The target was the Septum formation initiator family protein from Corynebacterium.

Target sequence: MHTPPTDEQLAIVAEQLGRTPRGVLAIAYTTPDNQPAVVKTAPKLGDGTPFPTLYYLTDPRLTAEASRLEVAQVMKWMEARLNADSDEGEDLRADYLAAHEHFLAERNAIEDLGTDFSGGGMPERVKCLHVLIAYALAEGPDRVRFGTEAVALAAEHGDLRGTAIPADWPTLDDLGITLAEAGEGLA

Starting binder: QPLTDEELEAAYIADMRKIKALAEAGNKEAASKLLHSSPYIKAYIEYMYGTSQKKMWDMEDFLVEIGLIPENQ

Predicted complex (target, then binder):
Amino acid sequence: MHTPPTDEQLAIVAEQLGRTPRGVLAIAYTTPDNQPAVVKTAPKLGDGTPFPTLYYLTDPRLTAEASRLEVAQVMKWMEARLNADSDEGEDLRADYLAAHEHFLAERNAIEDLGTDFSGGGMPERVKCLHVLIAYALAEGPDRVRFGTEAVALAAEHGDLRGTAIPADWPTLDDLGITLAEAGEGLA
Amino acid sequence: QPLTDEELEAAYIADMRKIKALAEAGNKEAASKLLHSSPYIKAYIEYMYGTSQKKMWDMEDFLVEIGLIPENQ
Repeated sequence: MHTPPTDEQLAIVAEQLGRTPRGVLAIAYTTPDNQPAVVKTAPKLGDGTPFPTLYYLTDPRLTAEASRLEVAQVMKWMEARLNADSDEGEDLRADYLAAHEHFLAERNAIEDLGTDFSGGGMPERVKCLHVLIAYALAEGPDRVRFGTEAVALAAEHGDLRGTAIPADWPTLDDLGITLAEAGEGLA
Repeated sequence: QPLTDEELEAAYIADMRKIKALAEAGNKEAASKLLHSSPYIKAYIEYMYGTSQKKMWDMEDFLVEIGLIPENQ
């Protein structure tokens, strides 16, 4: 459930980011240990400048793990699977396209930017795990498969299950993946 | 013919430098007009969706710093 932010939550987000957050429409995900961790942002600034992010990951534990997964080349592993000539590749492409279209629909329901670009590299690239993790945590484990996988990898590698990440999030076994195959040095 | 990522970034930086110079000279109207009319700034903002969530807020902070956007929007 996405809820309007309280002043206390906004103060926590400002501390997490080291800056005043602007255009926060809602807290889109609160951690099991009661920290705001994903904010939903207005698609335009007050002067009309586009601000297209929609979901922004704010919890430092999660941003650090997203960066570690990126350094470990997880995005290249995901992109190789996305492009594979296989049943898995077809399923991933369909999932990623649907996630991309849903992202655009959600953002356009707030305000139309007149653009076909969403975030994280959707639908054809994997460019930012921070965006994909934020999207998956905001909307649930069935929304964007690569985001769901990234959260599960962060939960296992970062030991974040039950703290920054929901205790009932799909496990790596549920998803049929392993740390060892996903990235260098993760196991 | 589409710009490469490097060409787009260079064009974006050039326009942001012009915006900064106009704002520092006191001409915020011209700075704001360029900000909202530049095809390179528009395209670069779209590019950033896919590459870095942090860059969007860094750009907002810059616009606040030079007075084009109020601190409390």

All structures and outcomes described here were computed rather than measured, and real binding may differ.

## Step 1: K54E

With K54E in place, the binder was predicted to roughly match the parent sequence, meaning the best design so far. In binder helix 4, K54 had lain close to the like charge of target R19. Glutamate removed that potential repulsion but only grazed target R19 and Y56, forming no salt bridge. The mutation was not kept.

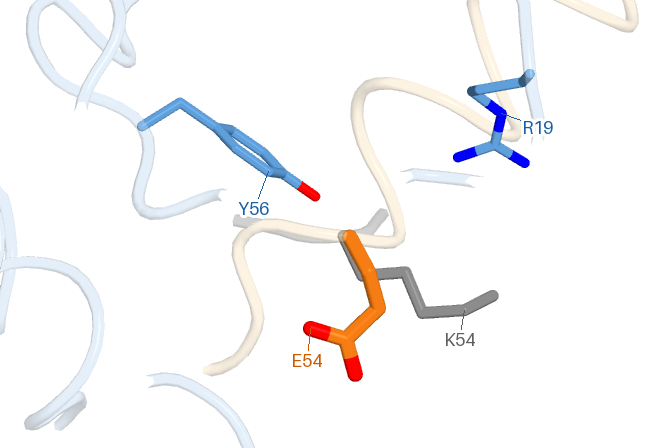
K54E near target R19 and Y56, with the old side chain gray, the new one orange and target residues blue. Dashes in these pictures mark polar contacts in a single prediction; only those that persist from model to model count as bonds in the text.

## Step 2: G50E

The predicted outcome for G50E, set against the parent sequence, was a wash. G50, in binder helix 3, had scarcely reached the target, whereas glutamate packed against target F117 and formed a salt bridge with K127. Elsewhere the binder gained some packing, but its E46 and Q53 lost hydrogen bonds, which may have offset the new charge pair. Glycine stayed.

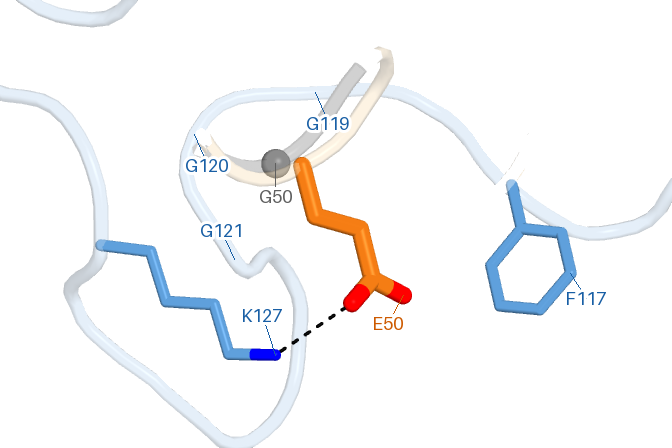
G50E beside target F117, G120, G121 and K127.

## Step 3: G50D

Swapped into the parent sequence, G50D boosted predicted binding. Like glutamate, aspartate lay against target F117 and paired with K127, but it also hydrogen-bonded to the backbone of target G120 and G121. Glycine-rich loops often offer exposed amides to an anion, and the shorter side chain probably held its carboxylate at a suitable distance to use them. G50D was carried forward.

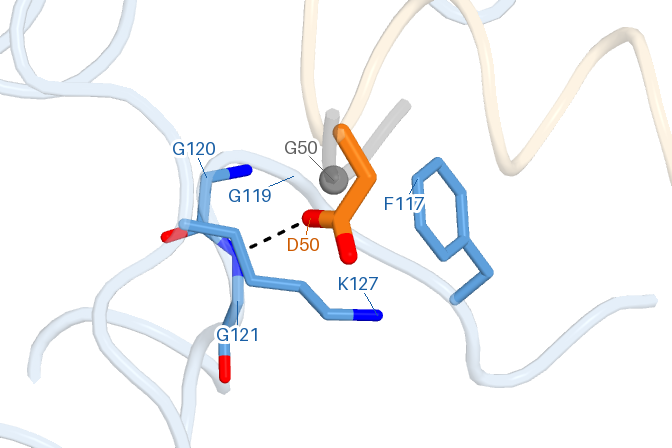
G50D beside target F117, G120, G121 and K127.

## Step 4: E46M and E71W

Together, E46M and E71W appeared highly detrimental to modelled binding. In binder helix 3, methionine kept the contact with target F117 and added P52, but gave up the hydrogen bond to T115. In the binder's terminal loop, E71 had made a backbone hydrogen bond to target R22, while tryptophan merely brushed T20 and R22. Both mutations traded a polar link for hydrophobic surface, so neither could be blamed alone. Both were dropped.

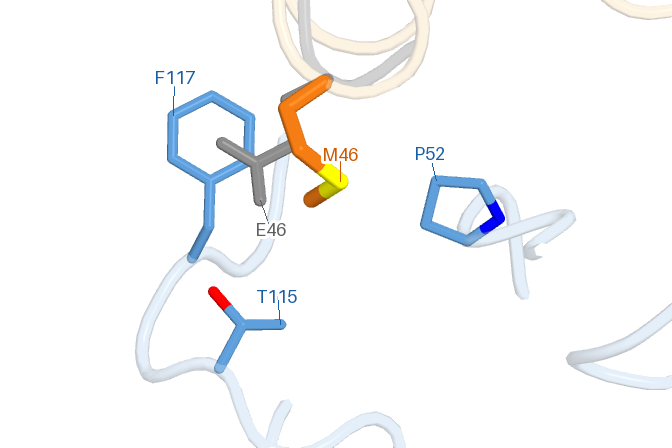
E46M with target P52, T115 and F117.

## Step 5: D50W and W57A

D50W with W57A amounted to a severe predicted setback. The binder could no longer be placed reliably on the target, leaving no new contacts to interpret. The pair removed both the carboxylate at the target's glycine loop and the helix 4 indole that had rested on target R19, P21 and Y56. Either loss, or the added bulk at position 50, could have been responsible. The parent sequence stood.

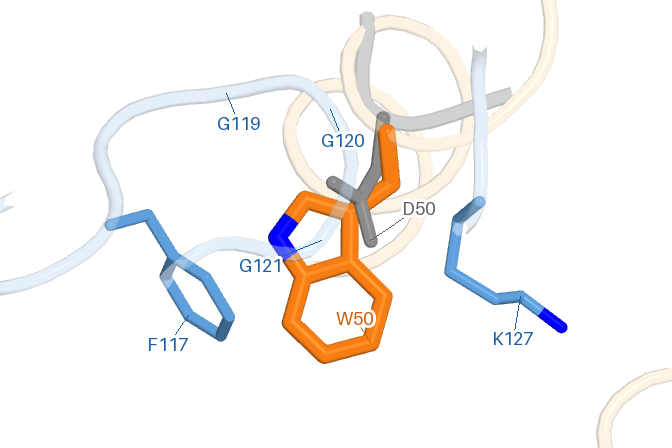
D50W with target F117, G120, G121 and K127.

## Step 6: M59Y

Carrying M59Y, the binder was expected to fall far short of the parent sequence. M59, in helix 4, had hardly met target T49, whereas tyrosine packed against both T49 and F51. However, binder H36 lost its hydrogen bond and packing with target D47, and binder I45 left target P50. The ring may have made room for itself at the expense of neighboring contacts. It was not retained.

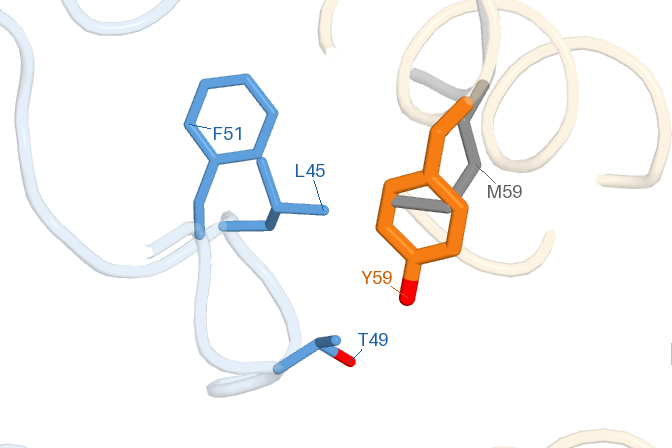
M59Y among target L45, T49 and F51.

## Step 7: Y49A

Relative to the parent sequence, the computed result for Y49A was a gain. From binder helix 3, tyrosine had spread across target P52, T53, F103, F117, G119 and V131, while alanine kept only P52 and F117. The contacts did not explain the improvement, although the large ring may have been a strained fit. Y49A joined G50D in the parent sequence.

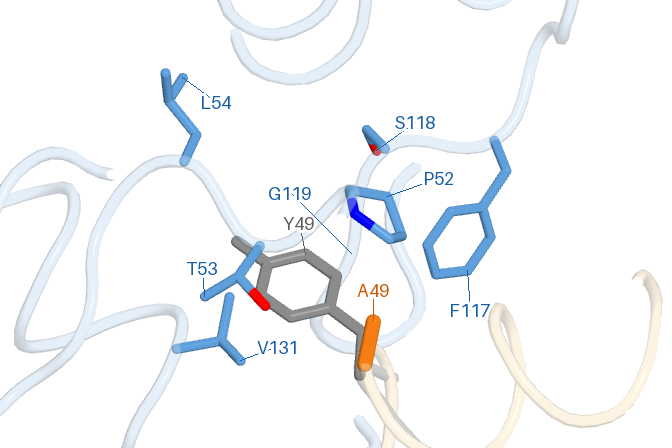
Y49A with target P52, T53, F117, G119 and V131.

## Step 8: E60G

Introducing E60G into the parent sequence left predicted binding essentially unaltered. The helix 4 glutamate had packed against target R22 and L45, which glycine only skimmed. This suggested that the acid contributed little overall, despite the nearby arginine. The mutation was not adopted.

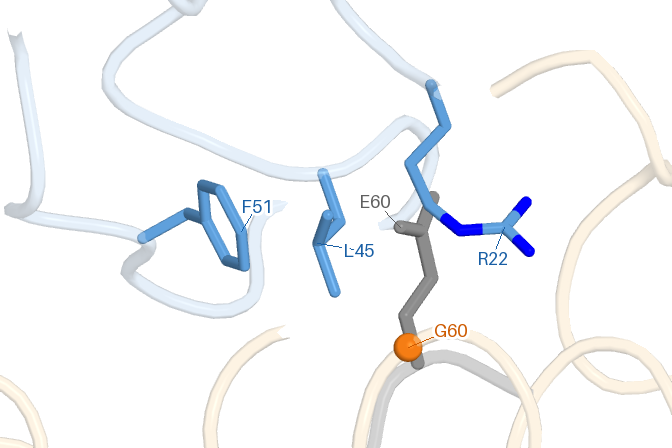
E60G near target R22, L45 and F51.

## Step 9: D50V and M59K

The combination of D50V and M59K appeared very damaging to predicted binding. Valine preserved packing against target F117, G120 and K127, but lost the aspartate's hydrogen bonds and salt bridge. Lysine gained a hydrogen bond to the backbone of target P50, while binder H36 lost contacts with target D47 and T49. The missing carboxylate was a plausible cause, though its share could not be separated from the lysine's. Neither mutation was kept.

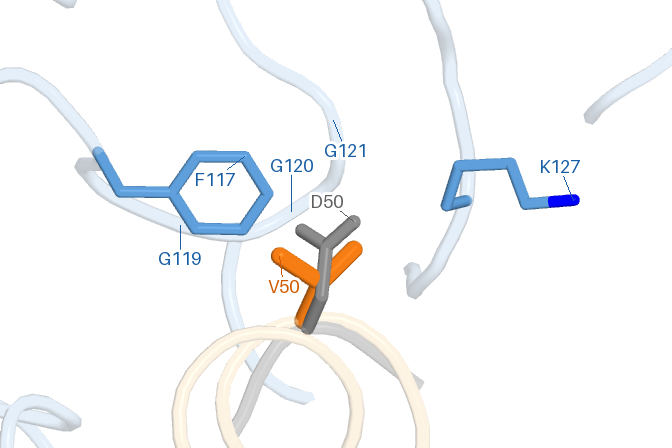
D50V beside target F117, G120, G121 and K127.

## Step 10: E46Y and M59N

For E46Y with M59N, the prediction was a setback. Tyrosine lay against target P52, L113, T115 and F117 but lacked the glutamate's hydrogen bond to T115. Asparagine found no stable partner, where methionine had lightly touched target L45, T49 and P50. Broader packing at binder position 46 apparently did not compensate for the pair's costs, and both were discarded.

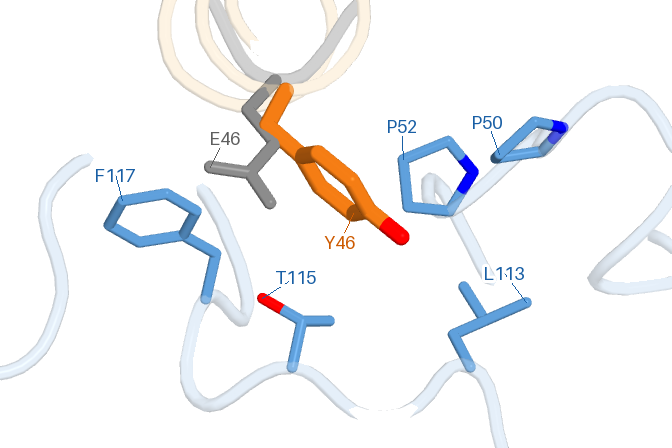
E46Y with target P52, L113, T115 and F117.

## Step 11: L63F

With L63F in helix 4, the binder was predicted to underperform the parent sequence. Leucine had made glancing contact with target L45 and T49, and phenylalanine grazed only T49. The larger side chain bought no packing, but so small a change in contacts left the loss unexplained. Leucine stayed.

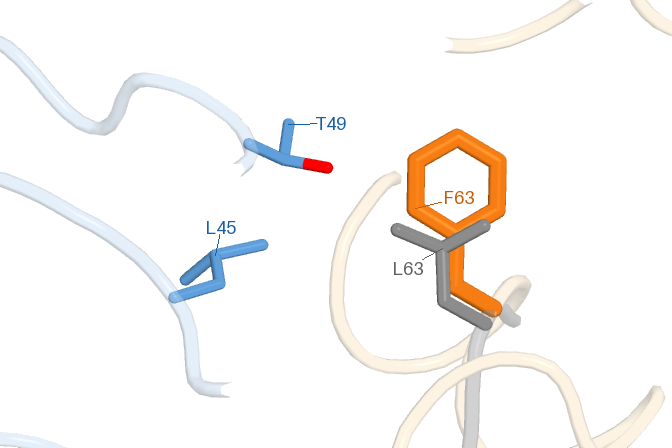
L63F near target L45 and T49.

## Step 12: D50I

Compared with the parent sequence, D50I gave a loss in modelled binding. Isoleucine packed against target K127, and its backbone hydrogen-bonded to that of target G120. The salt bridge and side-chain hydrogen bonds disappeared, as did the bond from binder E46 to target T115. As a lone mutation, it indicated that hydrophobic contact was a poor substitute for the carboxylate. Aspartate was retained.

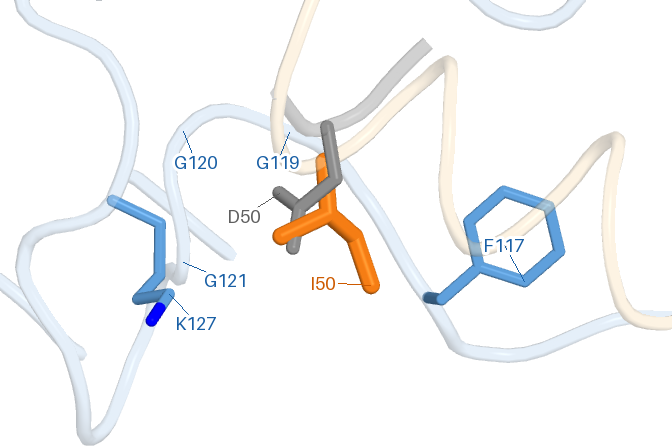
D50I beside target F117, G120, G121 and K127.

## Step 13: M59I and E60A

Placed together in the parent sequence, M59I and E60A strengthened predicted binding. Isoleucine, like methionine, stayed at the fringe of target L45 and T49, and alanine maintained the glutamate's packing against target R22 and L45.

The larger changes lay elsewhere. Binder D50 added packing with target G119 and a backbone hydrogen bond with G120, and binder L63 settled against target T49, while binder H36, T51 and Q53 gave up contacts. A small reseating of the binder may have produced the gain, which could not be assigned to either mutation alone. Both were carried forward.

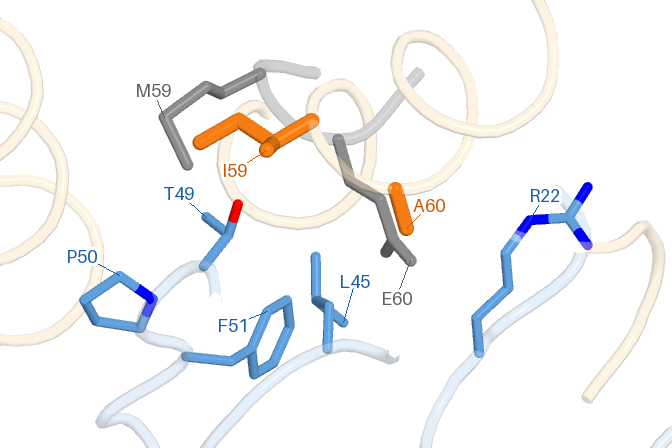
M59I and E60A with target R22, L45, T49, P50 and F51.

## Step 14: D50S

D50S appeared strongly detrimental to computed binding. Serine kept only the packing against target F117, losing the hydrogen bonds to G120 and G121 and the salt bridge with K127. Binder W57, A60 and I69 also lost some packing. A small polar side chain was seemingly not enough at a site suited to a negative charge, and the mutation was rejected.

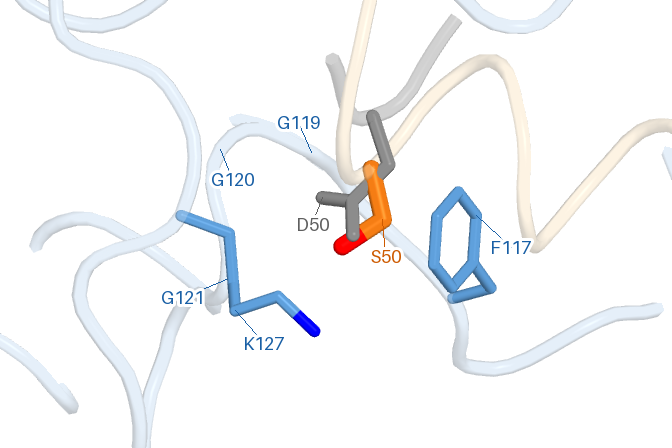
D50S beside target F117, G119, G120, G121 and K127.

## Step 15: I69V

In sum, I69V was a predicted setback. In the binder's terminal loop, isoleucine had rested on target G46 and D47, whereas valine met L45 and D47. Some contacts formed elsewhere, but binder D50 lost its packing with target G119 and G120 and its backbone-to-backbone hydrogen bond. Trimming the side chain may thus have shifted the binder enough to loosen a separate patch. Isoleucine stayed.

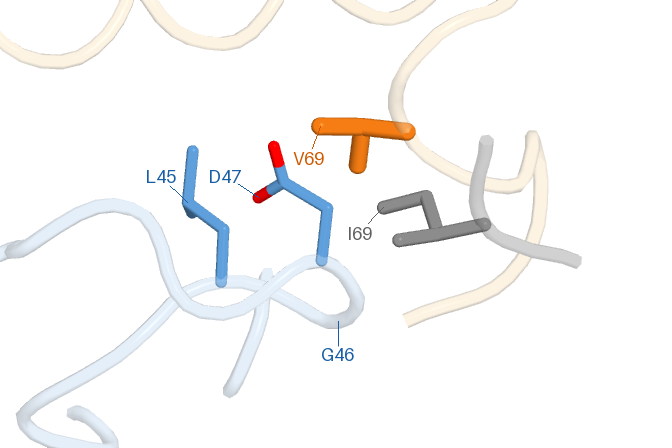
I69V with target L45, G46 and D47.

## What the target favored

The best design came from step 13 and carried Y49A, G50D, M59I and E60A. It was predicted to bind far better than the starting binder, with a confidently modelled interface.

Final binder: QPLTDEELEAAYIADMRKIKALAEAGNKEAASKLLHSSPYIKAYIEYMADTSQKKMWDIADFLVEIGLIPENQ

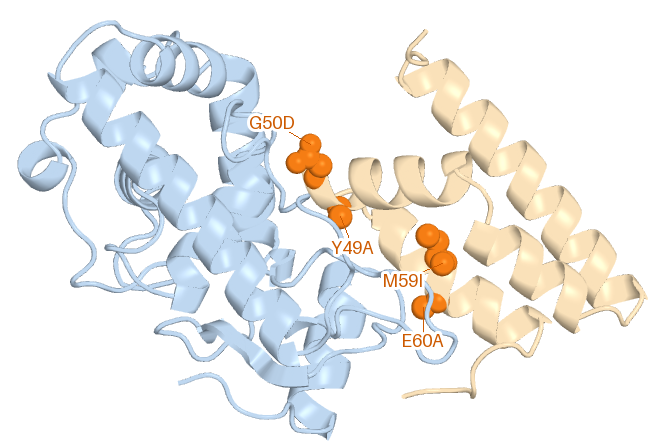
The final complex, with the target pale blue, the binder pale orange and the side chains that differ from the start as orange spheres.

The predictions most clearly favored aspartate at binder position 50, where it engaged both target K127 and the backbone of G120 and G121. Glutamate did no better than glycine, and isoleucine and serine fell short of aspartate. Next door, at position 49, alanine was preferred to tyrosine against target P52 and F117.

In helix 4 of the final model, binder W57 covered a broad patch including target L17, P21, F51 and Y56. Binder D58 and D61 paired with target R19, and D61 also with R22, while binder I45 and M56 supplied hydrophobic packing along target P50 to P52. None of these was mutated alone, so the case for them rested mainly on their contacts.

At the margins, the predictions favored binder I59 together with A60, leucine over phenylalanine at 63, and isoleucine over valine at 69. They disfavored tyrosine at 59 and both mutation pairs that replaced E46. Added bulk was generally best avoided, since the preferred design combined compact aliphatic side chains with a closely fitted carboxylate.